# A helical minibinder against a bacterial anti-sigma factor antagonist

The target was a bacterial anti-sigma factor antagonist, or possibly one domain of it. Its site was a largely hydrophobic helical surface bordered by loops, and the binder was a 63-residue miniprotein.

Target sequence: MVFMLKVHAKKLGNVTVLCLQGQIVNGETKALRDSMNSMLQTSVLILDFSRVTTVDAHGLGVLLELRAQTEENGIRFKLINVSKHLLKVFEITRLDTVFQISSAVEFFPAAASHRAMMQALKSCA

Starting binder: MKSLKERVKELKEYFEENGFSPKRFFKDLFKVAKKMKDPELRKFLKEVVKEFEKENPDFKLPD

Co-folded model of the target and the binder:
Amino acid sequence: MVFMLKVHAKKLGNVTVLCLQGQIVNGETKALRDSMNSMLQTSVLILDFSRVTTVDAHGLGVLLELRAQTEENGIRFKLINVSKHLLKVFEITRLDTVFQISSAVEFFPAAASHRAMMQALKSCA
Amino acid sequence: MKSLKERVKELKEYFEENGFSPKRFFKDLFKVAKKMKDPELRKFLKEVVKEFEKENPDFKLPD
């Protein structure tokens, strides 16, 4: 059974984490786009791919639109927990050089919210 | 660094695993590359398609 894309936002100070579940494919990107429109007040936007199984070329296009919008608004954009399976698609298309793909702990602020951010990332998994 | 032939093999496996049409995937991917205005990416993707066509003689990406 194909699961619809689910997006759950967790906001920790000036950082927003979007916990993604399902497929980022044509016909399933509205939830992600809707989440984007409400997140323009954040300084850092993190997409957690822990439960993402599939991305097609349309989905890659939506991710690039999000990257362009966050860049335009001075928002730092990162992808985390991208599976080795999905990373192959990014590498084949060279989009791994376009997106900032990092470990869950890299580039988080050293601010007082660090532990809460780590706990929020664990709950996405 | 993976060779182009290895990348095409992995891409074919990805299409098969997910039931993706190679034709639709490449068409959409070229739309993405055009929107990015990245000639190096577009050139690379043309090489990927050419290698894919070589490895799959019955496949041809329409213009």

One side of the site ran from the target's T53–D56 loop into the helix carrying A57, L60, G61 and L64. The other ran from H85 to L95.

All structures were modelled and all binding effects predicted from them, with nothing measured. Each step made one or more swaps in the baseline, meaning the best binder up to that point.

## The faces of binder helices 1 and 2

Step 1 combined Y14->F, V32->H and F44->D. In helix 1, Y14 had hydrogen-bonded to the backbone of target V55 and rested against H85, L86 and V89. V32 in helix 2 had touched target G61, and F44 in helix 3 target R94. Under this variant, interaction with the target was predicted to be strongly disfavoured. No reliable pose emerged. Phenylalanine lacks the hydroxyl for that hydrogen bond, but either other swap could have been responsible.

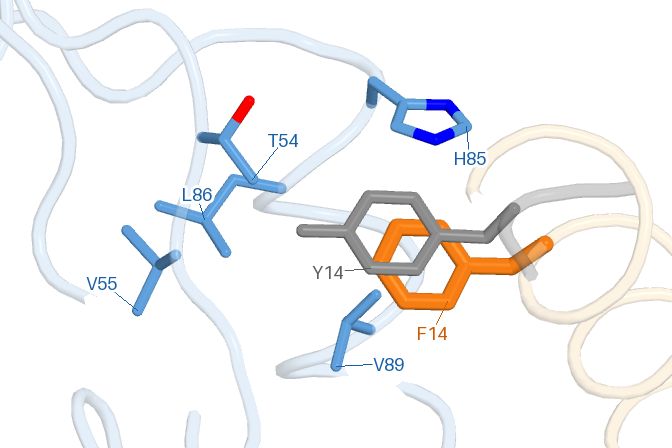
Y14->F beside target T54, V55, H85, L86 and V89, with the old side chain gray, the new one orange and target residues blue. Here and below, any dashes link polar atoms that lie close in one sampled model; a bond that most other predictions lack is treated as absent in the text.

Step 2 tried Y14->W with D28->L and M36->F. Y14 had linked target V55 to the H85 helix, while D28 and M36, both in helix 2, had met target A57 and L64. I'd call this set a loser for predicted binding. Its placement was uncertain, so crowding by the larger rings was only a guess.

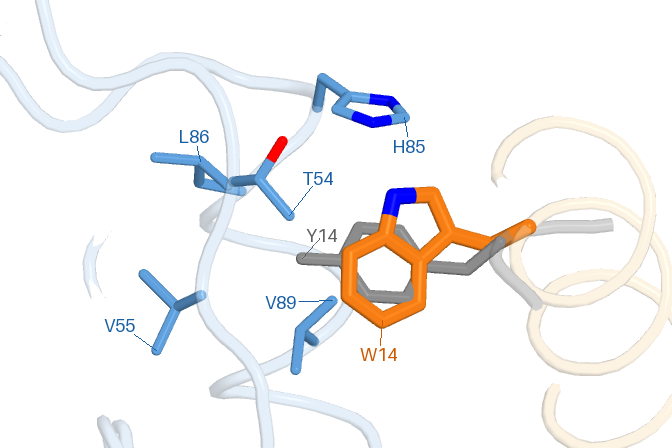
Y14->W laid onto the earlier pose, near target V55, H85, L86 and V89.

Step 3 made M36->R alone, replacing the methionine that lay against target L64. Swapped into the baseline, it impaired predicted binding. The complex was left poorly defined. In this background, a charged tip probably suited the leucine less well than methionine had.

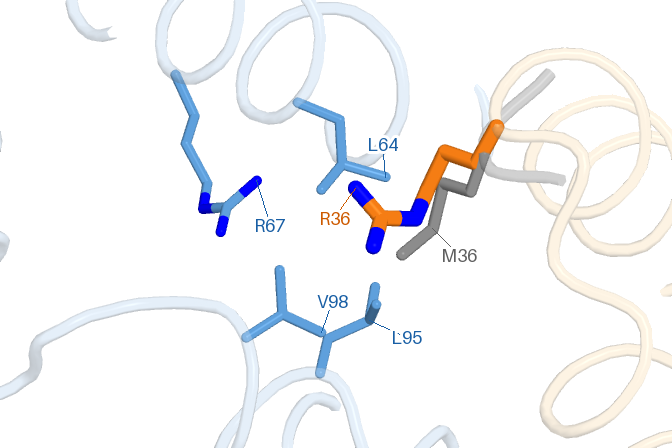
M36->R laid onto the earlier pose, near target L64, R67, L95 and V98.

Step 4 brought together Y14->L, R24->E and L29->M. Y14 had bonded to target V55, R24 had no consistent partner, and L29 had touched target A57. The mutant was expected to bind far less avidly than the baseline. Its contacts could not be trusted. Leucine gave up both ring and hydroxyl, a plausible cost that this step did not isolate.

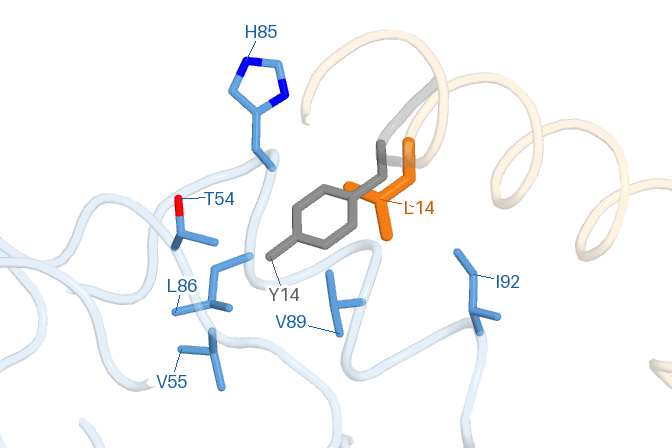
Y14->L among target V55, H85, L86, V89 and I92.

Step 5 made R7->M, R24->L and D28->F. In helix 1, R7 had hydrogen-bonded to the backbone of target E91 and leaned on I92. R24 had been free, and D28 had touched target A57. When placed in the baseline, these swaps shifted predicted binding very unfavourably. No dependable pose resulted, and losing the arginine's hydrogen bond was one possible cause.

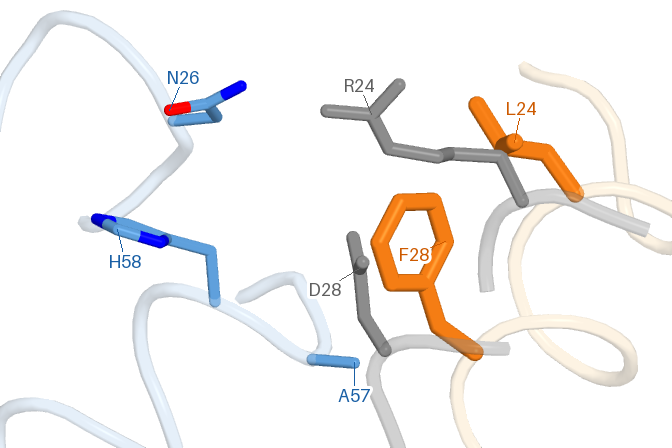
D28->F and R24->L laid onto the earlier pose, near target N26, A57 and H58.

Step 6 combined E10->D, L29->V and V32->R, whose original side chains had touched target K88, A57 and G61, respectively. Under this variant, the modelled interaction was heavily disfavoured. The binder found no convincing placement. A glycine lets another helix approach closely, so arginine opposite target G61 may have been hard to accommodate, though two side chains were also shortened.

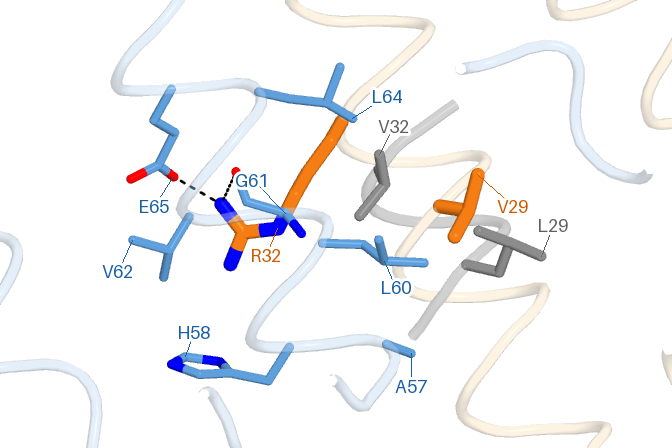
V32->R and L29->V opposite target A57, L60, G61, L64 and E65.

Step 7 tried Y14->P, D28->S and L41->F. Y14 had sat between target V55 and the H85 helix, D28 had met target A57, and L41 in helix 3 had grazed target T93, R94 and L95. I'd call this a heavy loser for computed binding. The interface was unresolved. Proline could have distorted helix 1 as well as removing the ring, although it did not come alone.

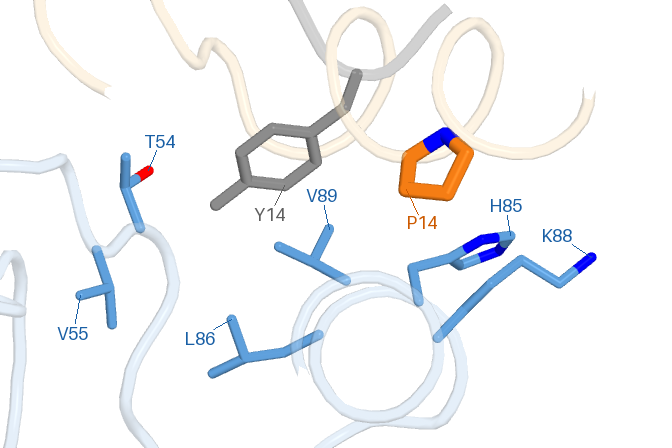
Y14->P near target V55, H85, L86, K88 and V89.

## The binder's loop and the start of helix 2

Step 8 made R24->S, at a position with no lasting target contact. Swapped into the baseline, it did not appreciably alter predicted binding and was not kept. Serine found no partner either, suggesting that this side chain contributed little.

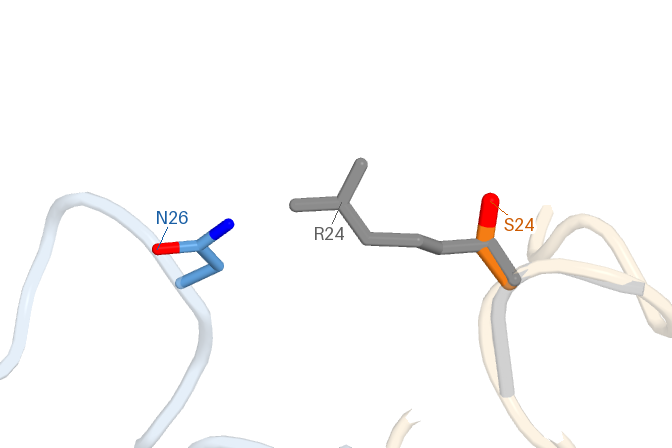
R24->S near target N26.

Step 9 made K23->E next door, where lysine likewise had no regular partner. The mutant was expected to bind about as well as the baseline, which stayed in place. Glutamate also made no lasting contact, probably explaining why the charge reversal mattered so little.

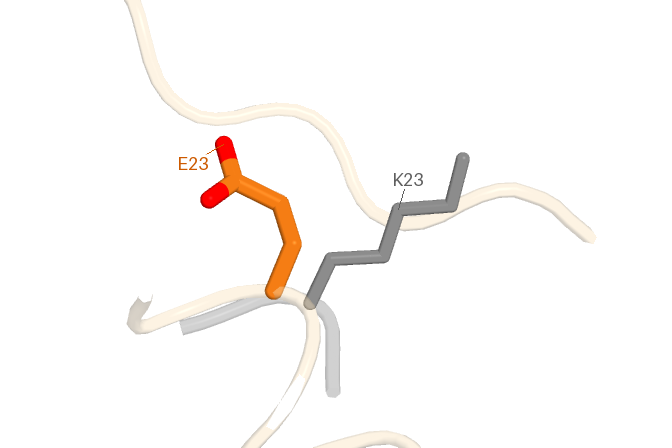
K23->E, with no target residue close enough to draw.

Step 10 combined K2->P, F20->Y and L45->S. The loop residue F20 had covered target T54, V55 and D56, while K2 and L45 had only brushed target E91 and T93. When placed in the baseline, the trio shifted predicted binding unfavourably. The pose was too uncertain to say whether the added hydroxyl fitted poorly or the other swaps disturbed the binder's fold.

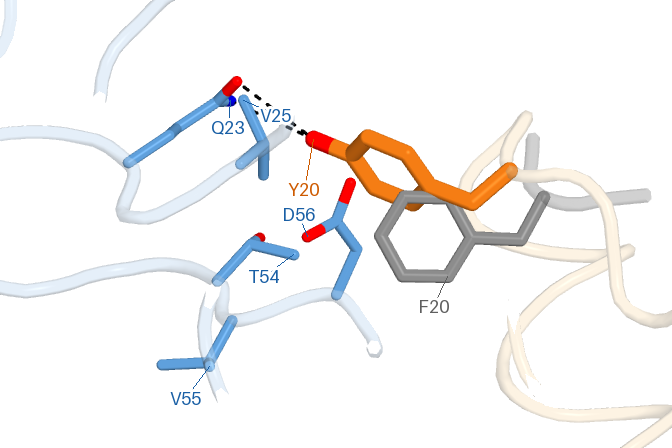
F20->Y beside target Q23, V25, T54, V55 and D56.

## Around target I92, T93 and the A57 helix

Step 11 made V48->I in helix 3, where valine had no steady hold on the target. Under this variant, interaction was predicted to be strongly favoured, and it became the baseline. I48 just reached target I92 and T93. Binder R7 moved its hydrogen bond from the backbone of target E91 to that of I92, binder E10 also met I92, and binder Y14 lost its bond to target V55. The extra carbon may have improved how the helices sat around I92, but so light a contact hardly explained the size of the gain.

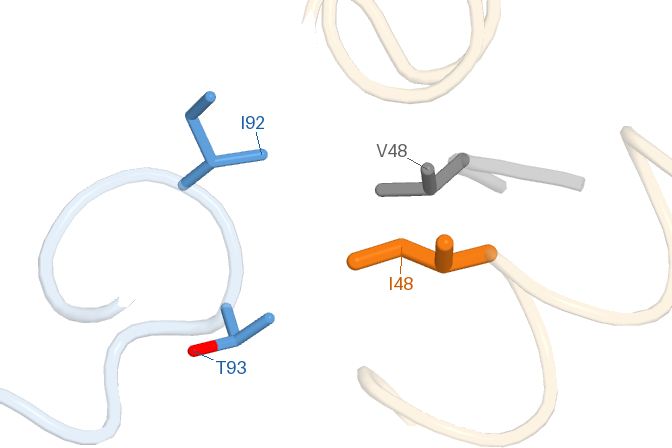
V48->I beside target I92 and T93.

Step 12 made L29->F, where leucine now only grazed target A57 and T93. I'd call it a loser for predicted binding, by a wide margin. The ring did settle against target A57, L60, T93 and L95, and some polar contacts formed elsewhere. However, binder R7 lost both its bond and its packing with target I92, and binder F15 left target D56. Accommodating the ring in this background may have cost more than it returned.

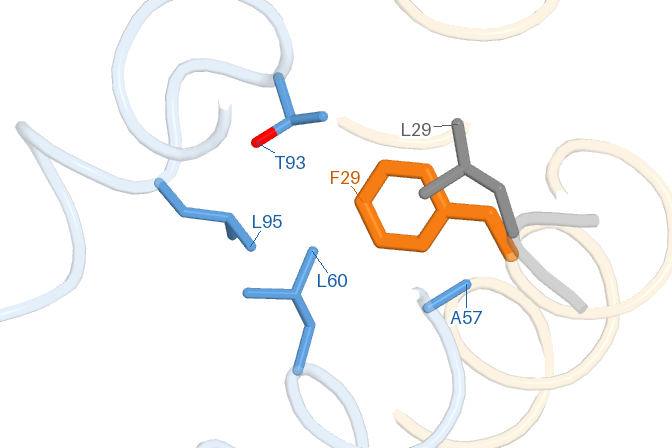
L29->F among target A57, L60, T93 and L95.

Step 13 combined E10->L, F25->H and V32->L. E10 had touched target I92, F25 had covered target D56 and A57, and V32 had skimmed target A57, G61 and L64. Swapped into the baseline, these left predicted binding about the same and were not carried forward. L10 kept the I92 contact, H25 hydrogen-bonded to target D56, and L32 pressed against target L64. Losses elsewhere, including binder D28 against target A57, may have offset the gains.

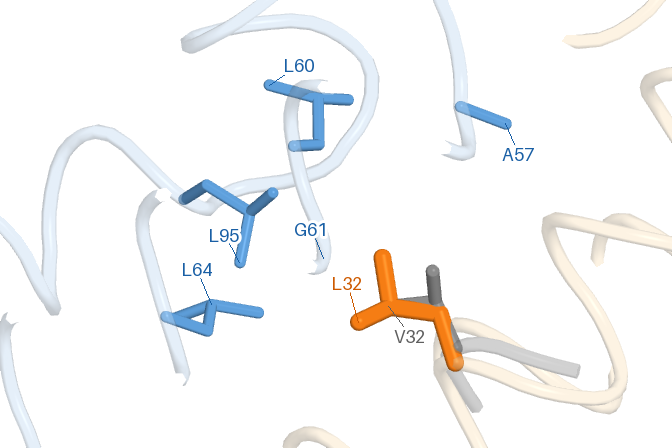
V32->L near target A57, L60, G61, L64 and L95.

Step 14 made R7->Q. The arginine had rested on target I92 and bonded to its backbone, despite the positive charge of target R94 nearby. The mutant was expected to bind far less avidly than the baseline. Glutamine scarcely reached I92, and binder E10 slipped from that residue to target K88. Arginine's reach apparently mattered more than any relief from repulsion.

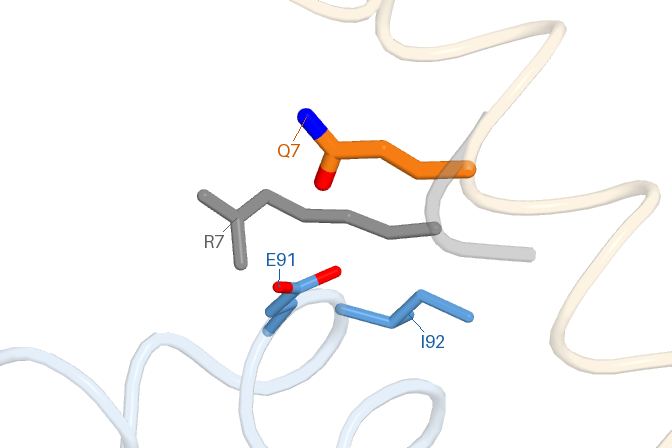
R7->Q near target E91 and I92, with the old binder laid onto the new pose.

## The charged rim at target K88, E91 and R94

Step 15 made F44->R, replacing a ring that lay on target T93 and R94. When placed in the baseline, it shifted computed binding sharply for the worse. R44 hydrogen-bonded to target T97 and the R94 backbone while lying close to R94's positive charge. Binder E10 lost target I92, and binder D28 lost target A57. In this pose, the new bonds may not have repaid the repulsion and lost packing.

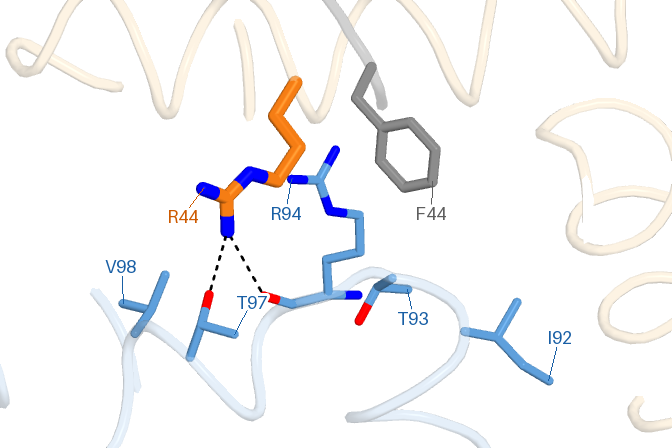
F44->R beside target I92, T93, R94, T97 and V98.

Step 16 tried R7->N, E10->G and K35->H. R7 and E10 had both touched target I92, while K35, originally paired with target E65, no longer had a steady partner. Under this variant, predicted interaction was strongly disfavoured. No trustworthy pose remained. Asparagine's short reach and glycine's tendency to loosen helices were both possible causes.

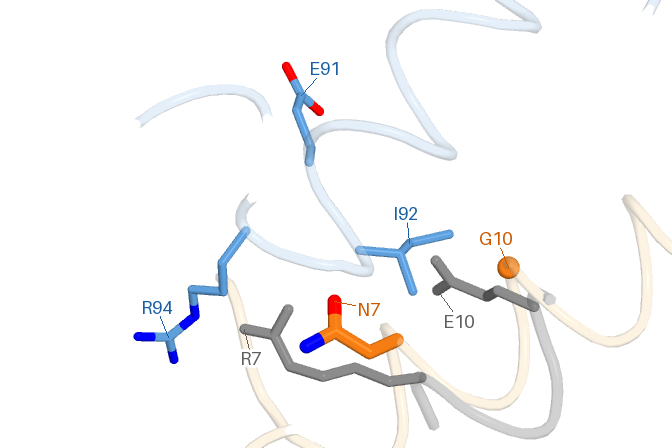
R7->N and E10->G near target E91, I92 and R94.

Step 17 combined L29->F, M36->R and F44->R. L29 had grazed target A57 and T93, M36 had met target L64, and F44 had covered target T93 and R94. I'd call the combination a winner for predicted binding, and it became the baseline, with I48 retained.

The binder shifted on the target. F29 lay against target A57, L60 and T93, R36 kept the L64 contact, and R44 hydrogen-bonded to the backbone of target I92, though still close to R94's charge. Binder R7 gave up that backbone for a salt bridge with target E91, and binder L4 joined it against I92.

Each swap had lowered predicted binding alone, although M36->R was tested before I48 arrived. The shifted pose probably let them fit together, and no single one could take the credit.

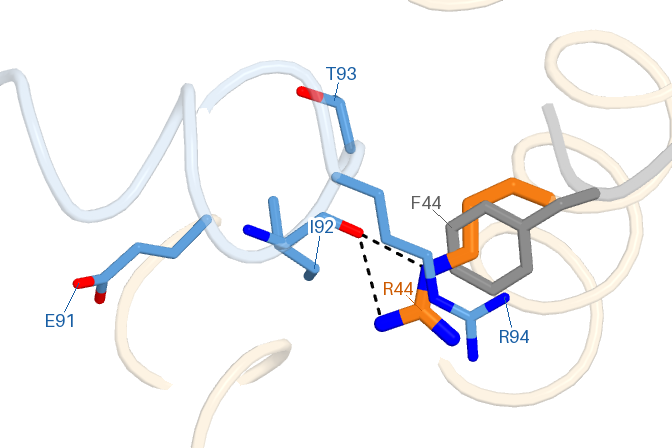
F44->R beside target E91, I92, T93 and R94.

Step 18 made R7->K, N18->L and L41->E. R7 had paired with target E91 and touched I92, N18 had hydrogen-bonded to target T54, and L41 had brushed target L64 and T93. Swapped into the baseline, they severely impaired predicted binding. The binder could not be placed reliably. Lysine kept the charge but changed its geometry, leucine removed a hydrogen-bonding group, and glutamate put charge near hydrophobic surface. Any of these could have contributed.

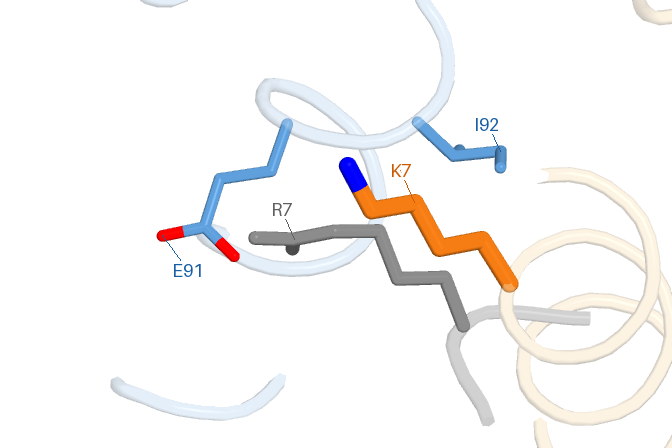
R7->K near target E91 and I92.

Step 19 made E10->D, where glutamate had lain against target K88. The mutant was expected to bind far less avidly than the baseline. Aspartate still touched K88 but sat near the negative charge of target E91. Binder R7 lost its salt bridge, L4 its packing against target I92, and R44 its bond to that backbone. A misplaced acid seemed to have unsettled the surrounding network, despite a new salt bridge from binder E13 to target K88.

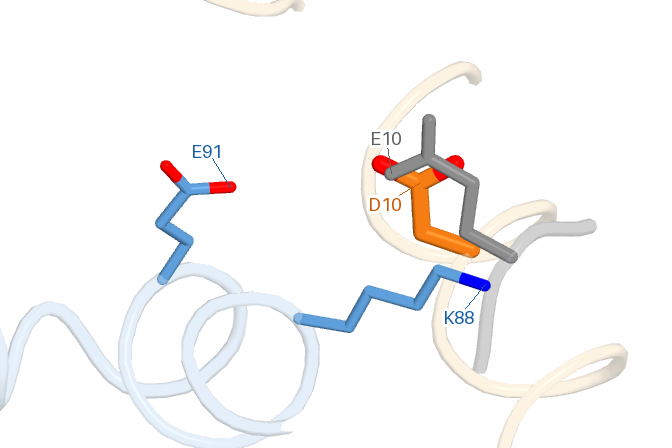
E10->D beside target K88 and E91.

## The whole interface

The best design came from step 17 and carried L29->F, M36->R, F44->R and V48->I. Its interface was confidently modelled, and its predicted binding was far better than that of the starting binder.

Final binder: MKSLKERVKELKEYFEENGFSPKRFFKDFFKVAKKRKDPELRKRLKEIVKEFEKENPDFKLPD

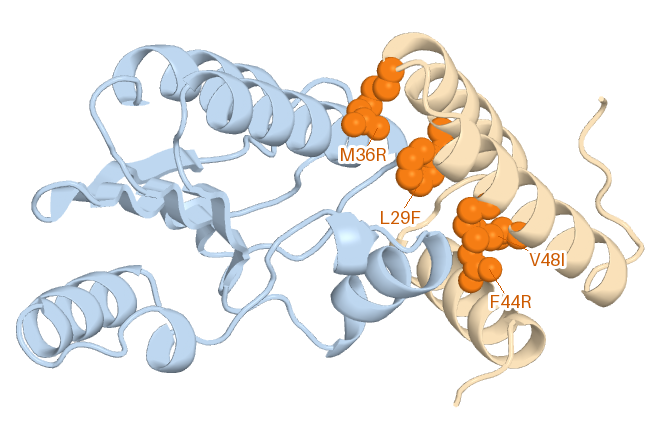
The final complex, with the target pale blue, the binder pale orange and the side chains changed from the start as orange spheres.

The predictions favoured a binder that surrounded target I92 with hydrophobic L4, L11 and I48, backed by the long, hydrogen-bonding R7. Across the site, the best design kept aromatic Y14, F20 and F25 along the target's T54–A57 stretch, with binder N18 and E17 hydrogen-bonding to target T54 and H85. Every variant replacing Y14 fared worse, although none changed it alone. Aromatic F29 and the arginines at 36 and 44 were favoured only as a group.

The predictions argued against glutamine at binder position 7 and aspartate at 10 and, less directly, against large polar residues at 32, opposite target G61. The single swaps at binder positions 23 and 24 made little difference. Above all, extra contacts at one position were worth having only when the packing and hydrogen bonds around target I92 held together.